# A helical minibinder against a DUF523 domain-containing protein

A lone glutamate sat on a strand of the target, a DUF523 domain-containing protein, in a site otherwise made largely of hydrophobic side chains, a proline-rich loop and basic residues. All structures and binding outcomes here were computed, and none was measured.

Target sequence: MARETVLVSLCAFGVPCRYHGQTHKMGHELFKRKRVAALMERYEVLPLCGEMLGGLPTPRPPCEVVKQDGAIVVHERGGDRVYTQEYFKGARQAVRLCEIYGVKKAYLLKNSPMCGPGYGILARMLEKHGIVVRPL

Starting binder, 75 residues: MSARSEFRFIVIAAFQWLLSKGNAPEALDYAQDFLKERFPDDPQLAAKLSQEFAKIAKEVGGDFEGKLKILEKLR

This is the structural model for those sequences.
């Protein structure tokens, strides 16, 4: 019970997900499973999906993070809908849960408007809270 | 992974899944039942998690009709 708790993207555990698009490569998925297994041997894992925590349904339309008039906006890809508020809400909820568990590191999926290291809404918010984000 | 770690993982994952299906009241009931029954050794953590899950379910459950319409479009 003394092992460090880390955040890992819930979708990395094989939960059905539409947040990173439709294209999957078998080798890529197998590599992620091996990485996740190694994390589970080393750490206690807190599995979170900011999109689900923000109230977005599963399945859901794919989205992109864009700048619009100097503001960060999360926009439906190929559509008119904006989901910025749901993404920020989910990221805030995930950060609160990380605070409860004392999380200092997060392993987040690449190429995700929520999780993407360096640009995703959750990734950015975790870094602002002093949590180190690693790509998964 | 220990049995407690596995149990914690399942509770947290199931809560999120049920939220994403538009079942915020069921998600909360499920999580609270598991937290009460399965975390007797750390009741302070269980209470804190229960309070946070209740806040999340309340904030998310208020947009249930909108989420059902999104699900229908994706079917």
């Amino acid at each position: 019970m003394a092992r460090e708790t880390v955040l890992v993207s819930l979708c990395a555990f094989g939960v059905p997900c539409r947040y990173h698009g439709q294209t999957h490569k078998m080798g890529h998925e197998l590599f992620k499973r091996k990485r996740v297994a190694a994390l589970m041997e080393r750490y206690e894992v807190l599995p979170l999906c900011g999109e689900m925590l923000g109230g977005l349904p599963t399945p859901r339309p794919p989205c992109e993070v864009v700048k619009q008039d100097g503001a960060i906006v999360v926009h439906e890809r190929g559509g008119d809908r904006v989901y910025t508020q749901e993404y920020f809400k989910g990221a805030r909820q995930a950060v609160r849960l990380c605070e409860i568990y004392g999380v200092k590191k997060a392993y987040l999926l690449k190429n995700s408007p929520m999780c993407g290291p360096g640009y995703g809404i959750l990734a950015r918010m975790l870094e602002k809270h002093g949590i180190v984000v690693r790509p998964l | 992974m220990s049995a407690r770690s596995e149990f914690r993982f399942i509770v947290i994952a199931a809560f999120q899944w049920l939220l994403s299906k538009g079942n915020a009241p069921e998600a909360l009931d499920y999580a609270q039942d598991f937290l009460k029954e399965r975390f007797p050794d750390d009741p302070q953590l269980a209470a804190k998690l229960s309070q946070e899950f209740a806040k999340i379910a309340k904030e998310v459950g208020g947009d249930f009709e909108g989420k059902l319409k999104i699900l229908e479009k994706l079917r």

The binder's first helix ran from that glutamate, Glu44, past target Pro47 and Met52 to the loop at Thr58. Its third helix faced the target helix spanning Lys89 to Tyr101. Each candidate was made from the reference, the best design so far, and compared with it. Substitutions always refer to the binder.

## The proline-rich loop and the central patch

The first candidate combined W17Y, G22M and L74N. Binder Trp17 had rested on target Thr58, while Gly22 and Leu74 had no lasting partners. Relative to the starting design, it probably bound far better, and it became the reference. Tyr17 now met target Pro16, Asn74 lay against Pro59 and Arg60, and Met22 stayed uninvolved. A small polar side chain may suit that loop edge, though no substitution could be credited alone.

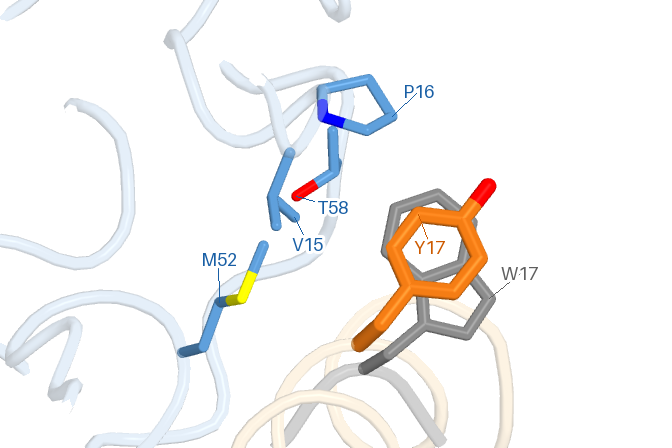
W17Y near target Val15, Pro16, Met52 and Thr58, with the old side chain gray, the new one orange and target residues blue. Dashes in these pictures mark polar contacts in a single prediction; some don't hold up in repeat predictions, and the text doesn't count them.

Next came Q16N with L71A. Binder Gln16 had nestled among target Leu10, Leu48, Met52 and Leu53, hydrogen bonding to the backbone of Pro47 and Cys49; Leu71 had touched Pro57. In the predictions, the pair appeared to compromise binding severely. The binder could not be placed reliably, perhaps because both side chains had lost reach.

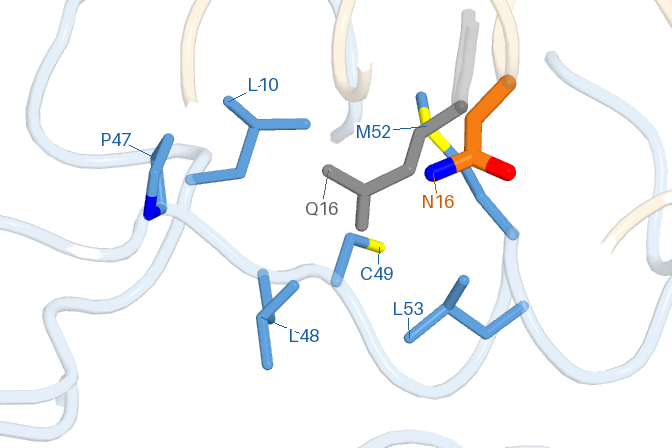
Q16N laid onto the earlier pose, among target Leu10, Pro47, Leu48, Cys49, Met52 and Leu53.

A13V was paired with L71I. Binder Ala13 had only grazed target Leu10 and Pro47, and Leu71 had leaned on Pro57. Set against the reference, this variant was a stronger predicted binder and took its place. Val13 settled against Leu10 and Pro47, and Ile71 reached both Pro57 and Pro59. The branched side chains probably filled space against these nonpolar surfaces.

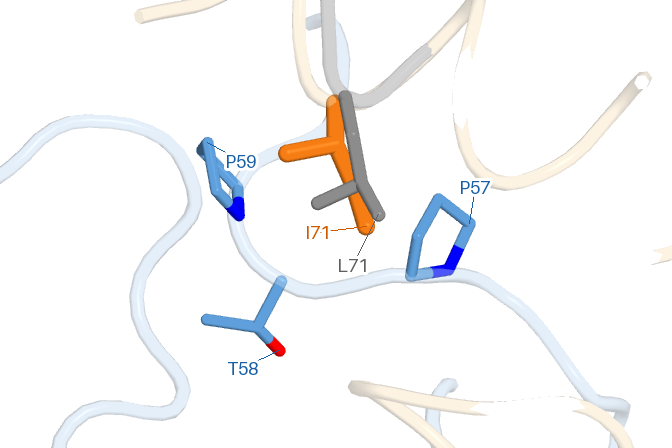
L71I beside target Pro57, Thr58 and Pro59.

R8K and I70E altered opposite ends of the interface. Binder Arg8 had formed a salt bridge with target Glu44 and touched Tyr101; Ile70 had lain against Pro57, Arg60 and Tyr83. In this model, the changes left the binder far worse at binding, with no dependable placement. Lysine lacks arginine's flat guanidinium group, and glutamate may have been costly beside proline and tyrosine rings, even with Arg60 nearby.

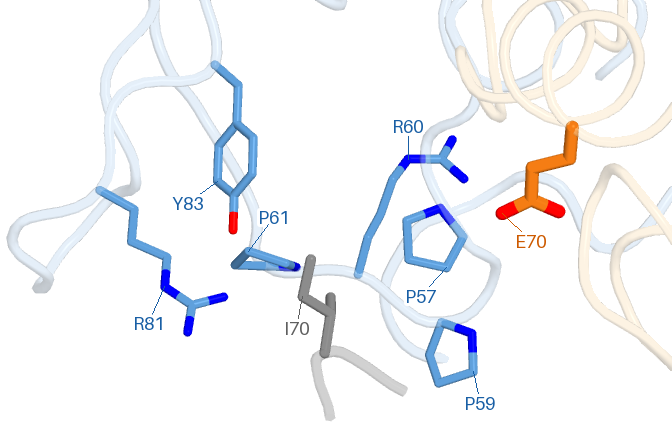
I70E laid onto the earlier pose, near target Pro57, Pro59, Arg60, Pro61, Arg81 and Tyr83.

Q16N returned with S20A. Binder Gln16 had occupied the central patch around Leu48, while Ser20 had touched target Met52, Pro57 and Thr58, hydrogen bonding to the last. Relative to the reference, the candidate probably bound much worse. Its position was unresolved, plausibly because it had both shortened an amide and lost a hydroxyl.

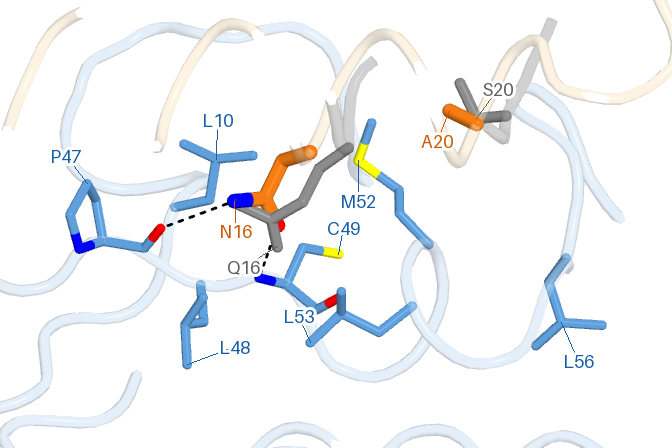
Q16N and S20A with target Leu10, Pro47, Leu48, Cys49, Met52, Leu53 and Leu56.

Another candidate joined Q16N to N74L, replacing the central glutamine and the asparagine that lay along target Pro59, Arg60 and Pro61. The calculation suggested that binding was badly compromised. The binder shifted, and Asn16 kept the backbone hydrogen bonds but lost Met52 and Leu53. Leu74 left the loop and merely brushed Tyr101. Those hydrogen bonds were apparently insufficient to preserve the fit.

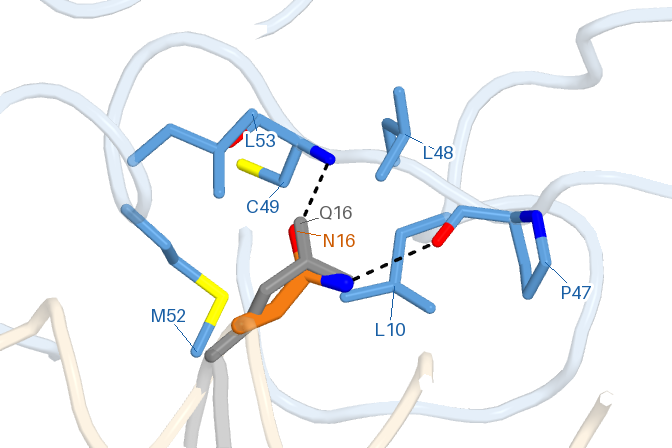
Q16N among target Leu10, Pro47, Leu48, Cys49, Met52 and Leu53.

## The Glu44 strand and the flanking surfaces

M1W and S5Y put aromatic rings near the binder's N terminus. Met1 had touched target Met40 and Val45, and Ser5 had hydrogen bonded to Glu44. Against the reference, this was a weaker predicted binder. Trp1 found no stable partner, while Tyr5 still touched Glu44 but bonded to the Val45 backbone instead. The rings may have been too bulky to reproduce the original contacts.

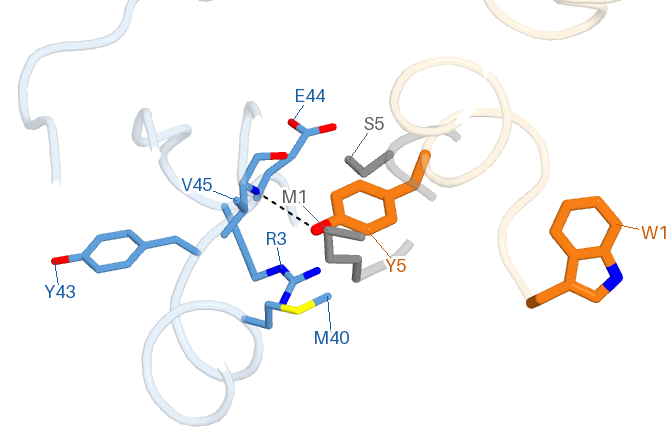
S5Y and M1W near target Arg3, Met40, Tyr43, Glu44 and Val45.

L45K, F53L and I71A came together. Binder Leu45 had skimmed target Tyr101, Phe53 had no regular target contact, and Ile71 had covered Pro57 and Pro59. The model made this binder much worse at engaging the target and gave it no trustworthy position. Alanine presumably covered the prolines poorly, though the other substitutions could have disturbed the binder's own fold.

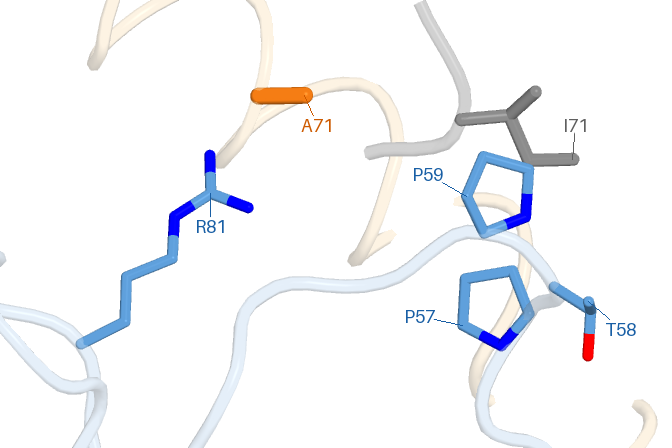
I71A laid onto the earlier pose, beside target Pro57, Thr58, Pro59 and Arg81.

K67W and I70M both fell in the fourth helix. Binder Lys67 had bonded to the target Gly55 backbone and touched Pro57, next to Ile70 on Pro57, Arg60 and Tyr83. Compared with the reference, the candidate probably bound far worse. The binder moved, leaving Trp67 against Leu97 and Met70 without a partner. Losing both holds on the loop may have released this helix.

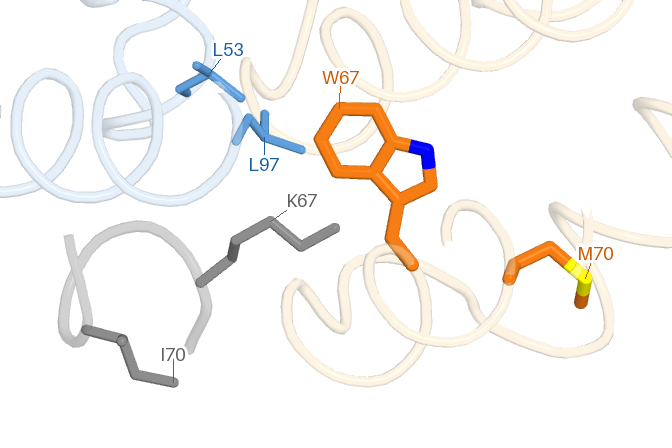
I70M and K67W with target Leu53 and Leu97, the old binder laid onto the new pose.

E52N accompanied I70V. Binder Glu52 had lain against target Leu97 and Ile100, and Ile70 against the loop and Tyr83. In the predictions, the pair appeared to undermine binding heavily, and no credible complex emerged. Both replacements were a carbon shorter, which may have thinned the packing.

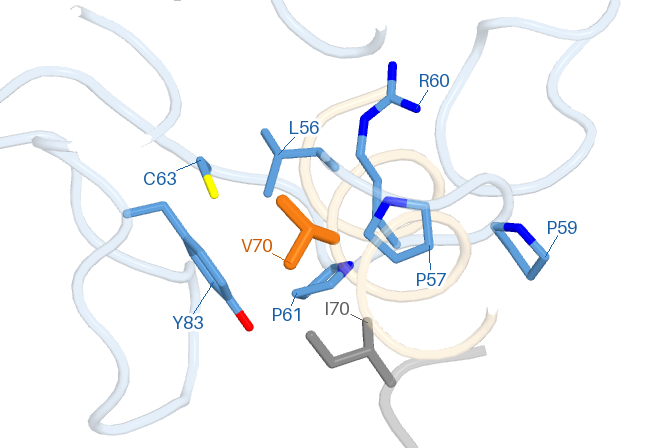
I70V laid onto the earlier pose, near target Leu56, Pro57, Pro59, Arg60, Pro61, Cys63 and Tyr83.

S5H, F9Y and N74L followed. Binder Ser5 had bonded to target Glu44, Phe9 had sat among Phe13, Val45 and Pro47, and Asn74 had lined the loop. Set against the reference, the variant was a much weaker predicted binder. In a displaced pose, His5 touched Glu44 without a hydrogen bond, Tyr9 lost Val45, and Leu74 lost the loop. Tyrosine's hydroxyl may have fitted the nonpolar patch poorly, but its share of the loss was unclear.

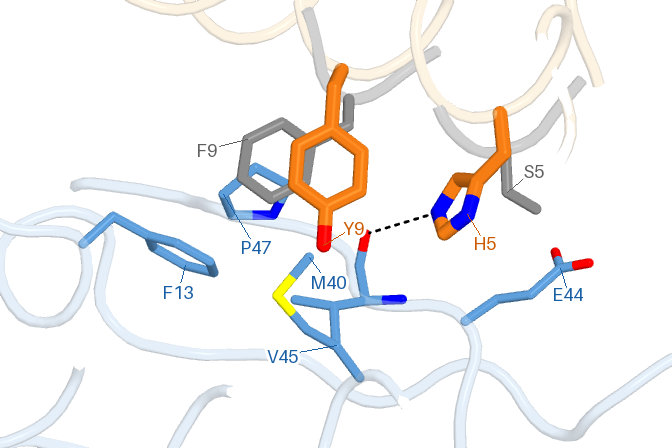
F9Y and S5H near target Phe13, Met40, Glu44, Val45 and Pro47.

## The first helix and its partners across the site

Q16N and N74L were then combined with L19N. Binder Gln16 had filled the central patch, Leu19 had lightly touched target Met52 and Leu53, and Asn74 had met Pro59 through Pro61. In this model, the binder became far worse at binding. It shifted, with Asn16 keeping its hydrogen bonds but losing Leu53, which Asn19 now touched. Leu74 again left the loop, suggesting that asparagine suited it better.

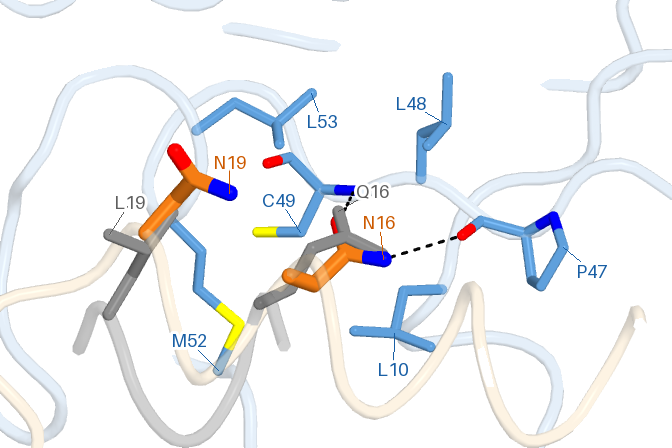
Q16N and L19N with target Leu10, Pro47, Leu48, Cys49, Met52 and Leu53.

S5R, E59Q and N74K all added positive charge. Binder Ser5 had bonded to target Glu44 and Asn74 had lain beside Arg60; Glu59 had formed a salt bridge with Arg92, a backbone hydrogen bond with Lys89 and a contact with Gln93. Relative to the reference, the candidate probably bound much worse, and its placement was uncertain. Giving up the salt bridge and putting lysine near Arg60 were plausible costs.

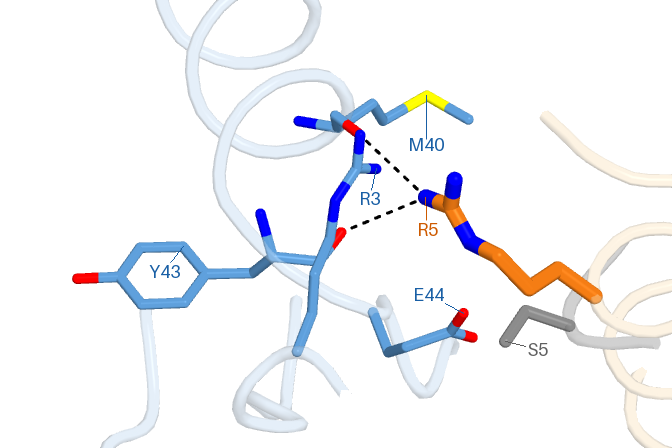
S5R near target Arg3, Met40, Tyr43 and Glu44.

S5T and I71V were conservative changes to the serine on target Glu44 and the isoleucine on Pro57 and Pro59. The calculation indicated a large loss of binding. Thr5 preserved the Glu44 hydrogen bond, whereas Val71 left the prolines for Tyr83. That pointed toward position 71, without isolating it.

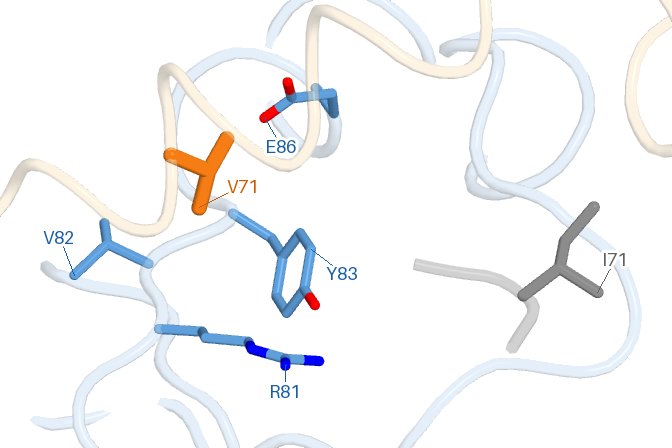
I71V near target Arg81, Val82, Tyr83 and Glu86, the old binder laid onto the new pose.

F9I came with E52M. Binder Phe9 had contacted target Phe13, Val45 and Pro47, and Glu52 had contacted Leu97 and Ile100. Against the reference, this variant was a far weaker predicted binder, with no reliable arrangement. Isoleucine may have been a poor stand-in for the ring, although methionine also removed a charge facing a basic helix.

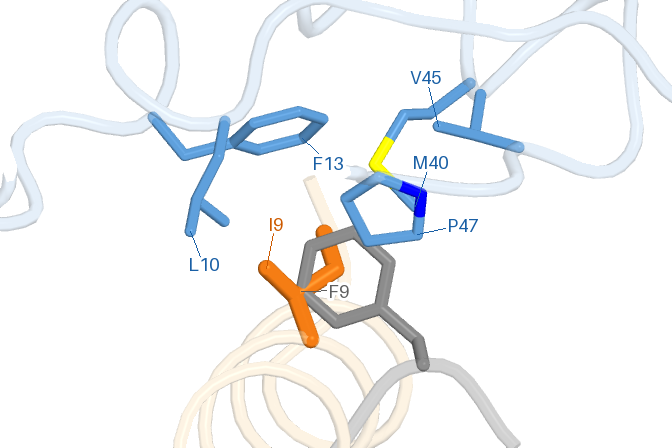
F9I near target Leu10, Phe13, Met40, Val45 and Pro47.

Q16N, L19N and S20A changed the residues gathered around target Met52, where binder Gln16 and Leu19 had also met Leu53 and Ser20 had bonded to Thr58. The model left this binder much worse at binding. The pose moved: Asn16 kept its hydrogen bonds but ceded Leu53 to Asn19, and Ala20 held only Met52. The first helix seemed to have lost its tether to Thr58.

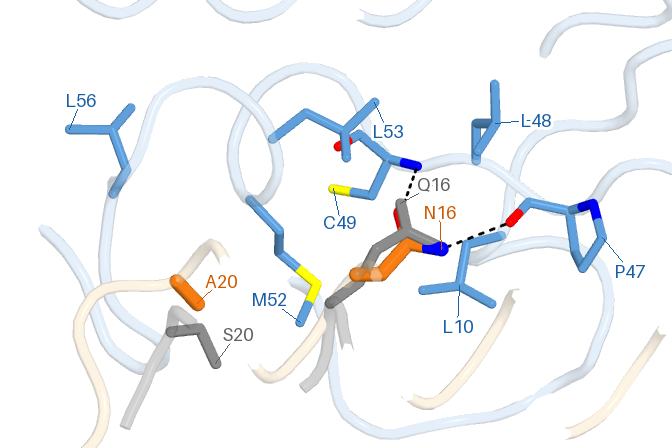
Q16N and S20A among target Leu10, Pro47, Leu48, Cys49, Met52, Leu53 and Leu56.

Q16N, S20A and I71A trimmed the binder's contacts with the central patch, Thr58 and the loop prolines, respectively. Relative to the reference, this candidate probably bound far worse. It could not be positioned with confidence, consistent with too little side chain remaining at these neighboring sites.

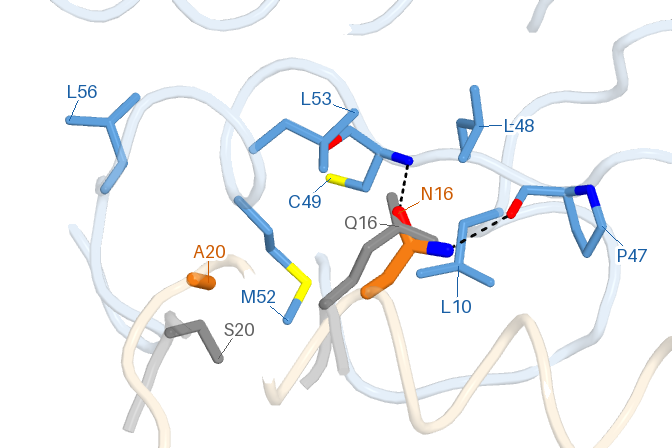
Q16N and S20A beside target Leu10, Pro47, Leu48, Cys49, Met52, Leu53 and Leu56.

## The whole interface

The best design was the third candidate, carrying A13V, W17Y, G22M, L71I and L74N. Its interface was modelled with confidence, and it was predicted to bind far better than the start.

Final sequence: MSARSEFRFIVIVAFQYLLSKMNAPEALDYAQDFLKERFPDDPQLAAKLSQEFAKIAKEVGGDFEGKLKIIEKNR

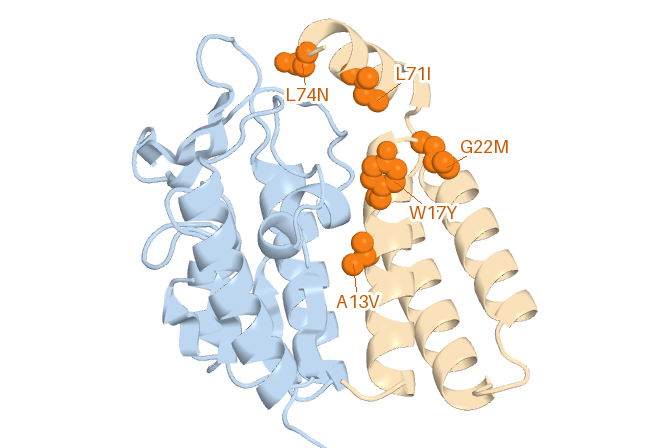
The final complex, with the target pale blue, the binder pale orange and side chains that differ from the start as orange spheres.

Because substitutions always came in groups, the preferences at single positions remained inferences. On the binder's first helix, the predictions favored small, polar Ser5 and positively charged Arg8 at target Glu44, then aromatic Phe9 and branched Val13 over the nonpolar surface around Pro47. They favored Gln16, long enough to bond to backbone while touching Met52 and Leu53, and the Ser20 hydroxyl at Thr58.

On the third helix, they favored Glu52 against target Leu97 and Ile100, and acidic Glu59 opposite Arg92. On the fourth, they favored Lys67 at the Gly55 backbone, isoleucines at 70 and 71 over the prolines, and Asn74 at the loop's edge. The changes to avoid, by these predictions, were shorter side chains at 16, 70 or 71, bulky rings at 1, 5 or 67, and added positive charge facing the target's arginines.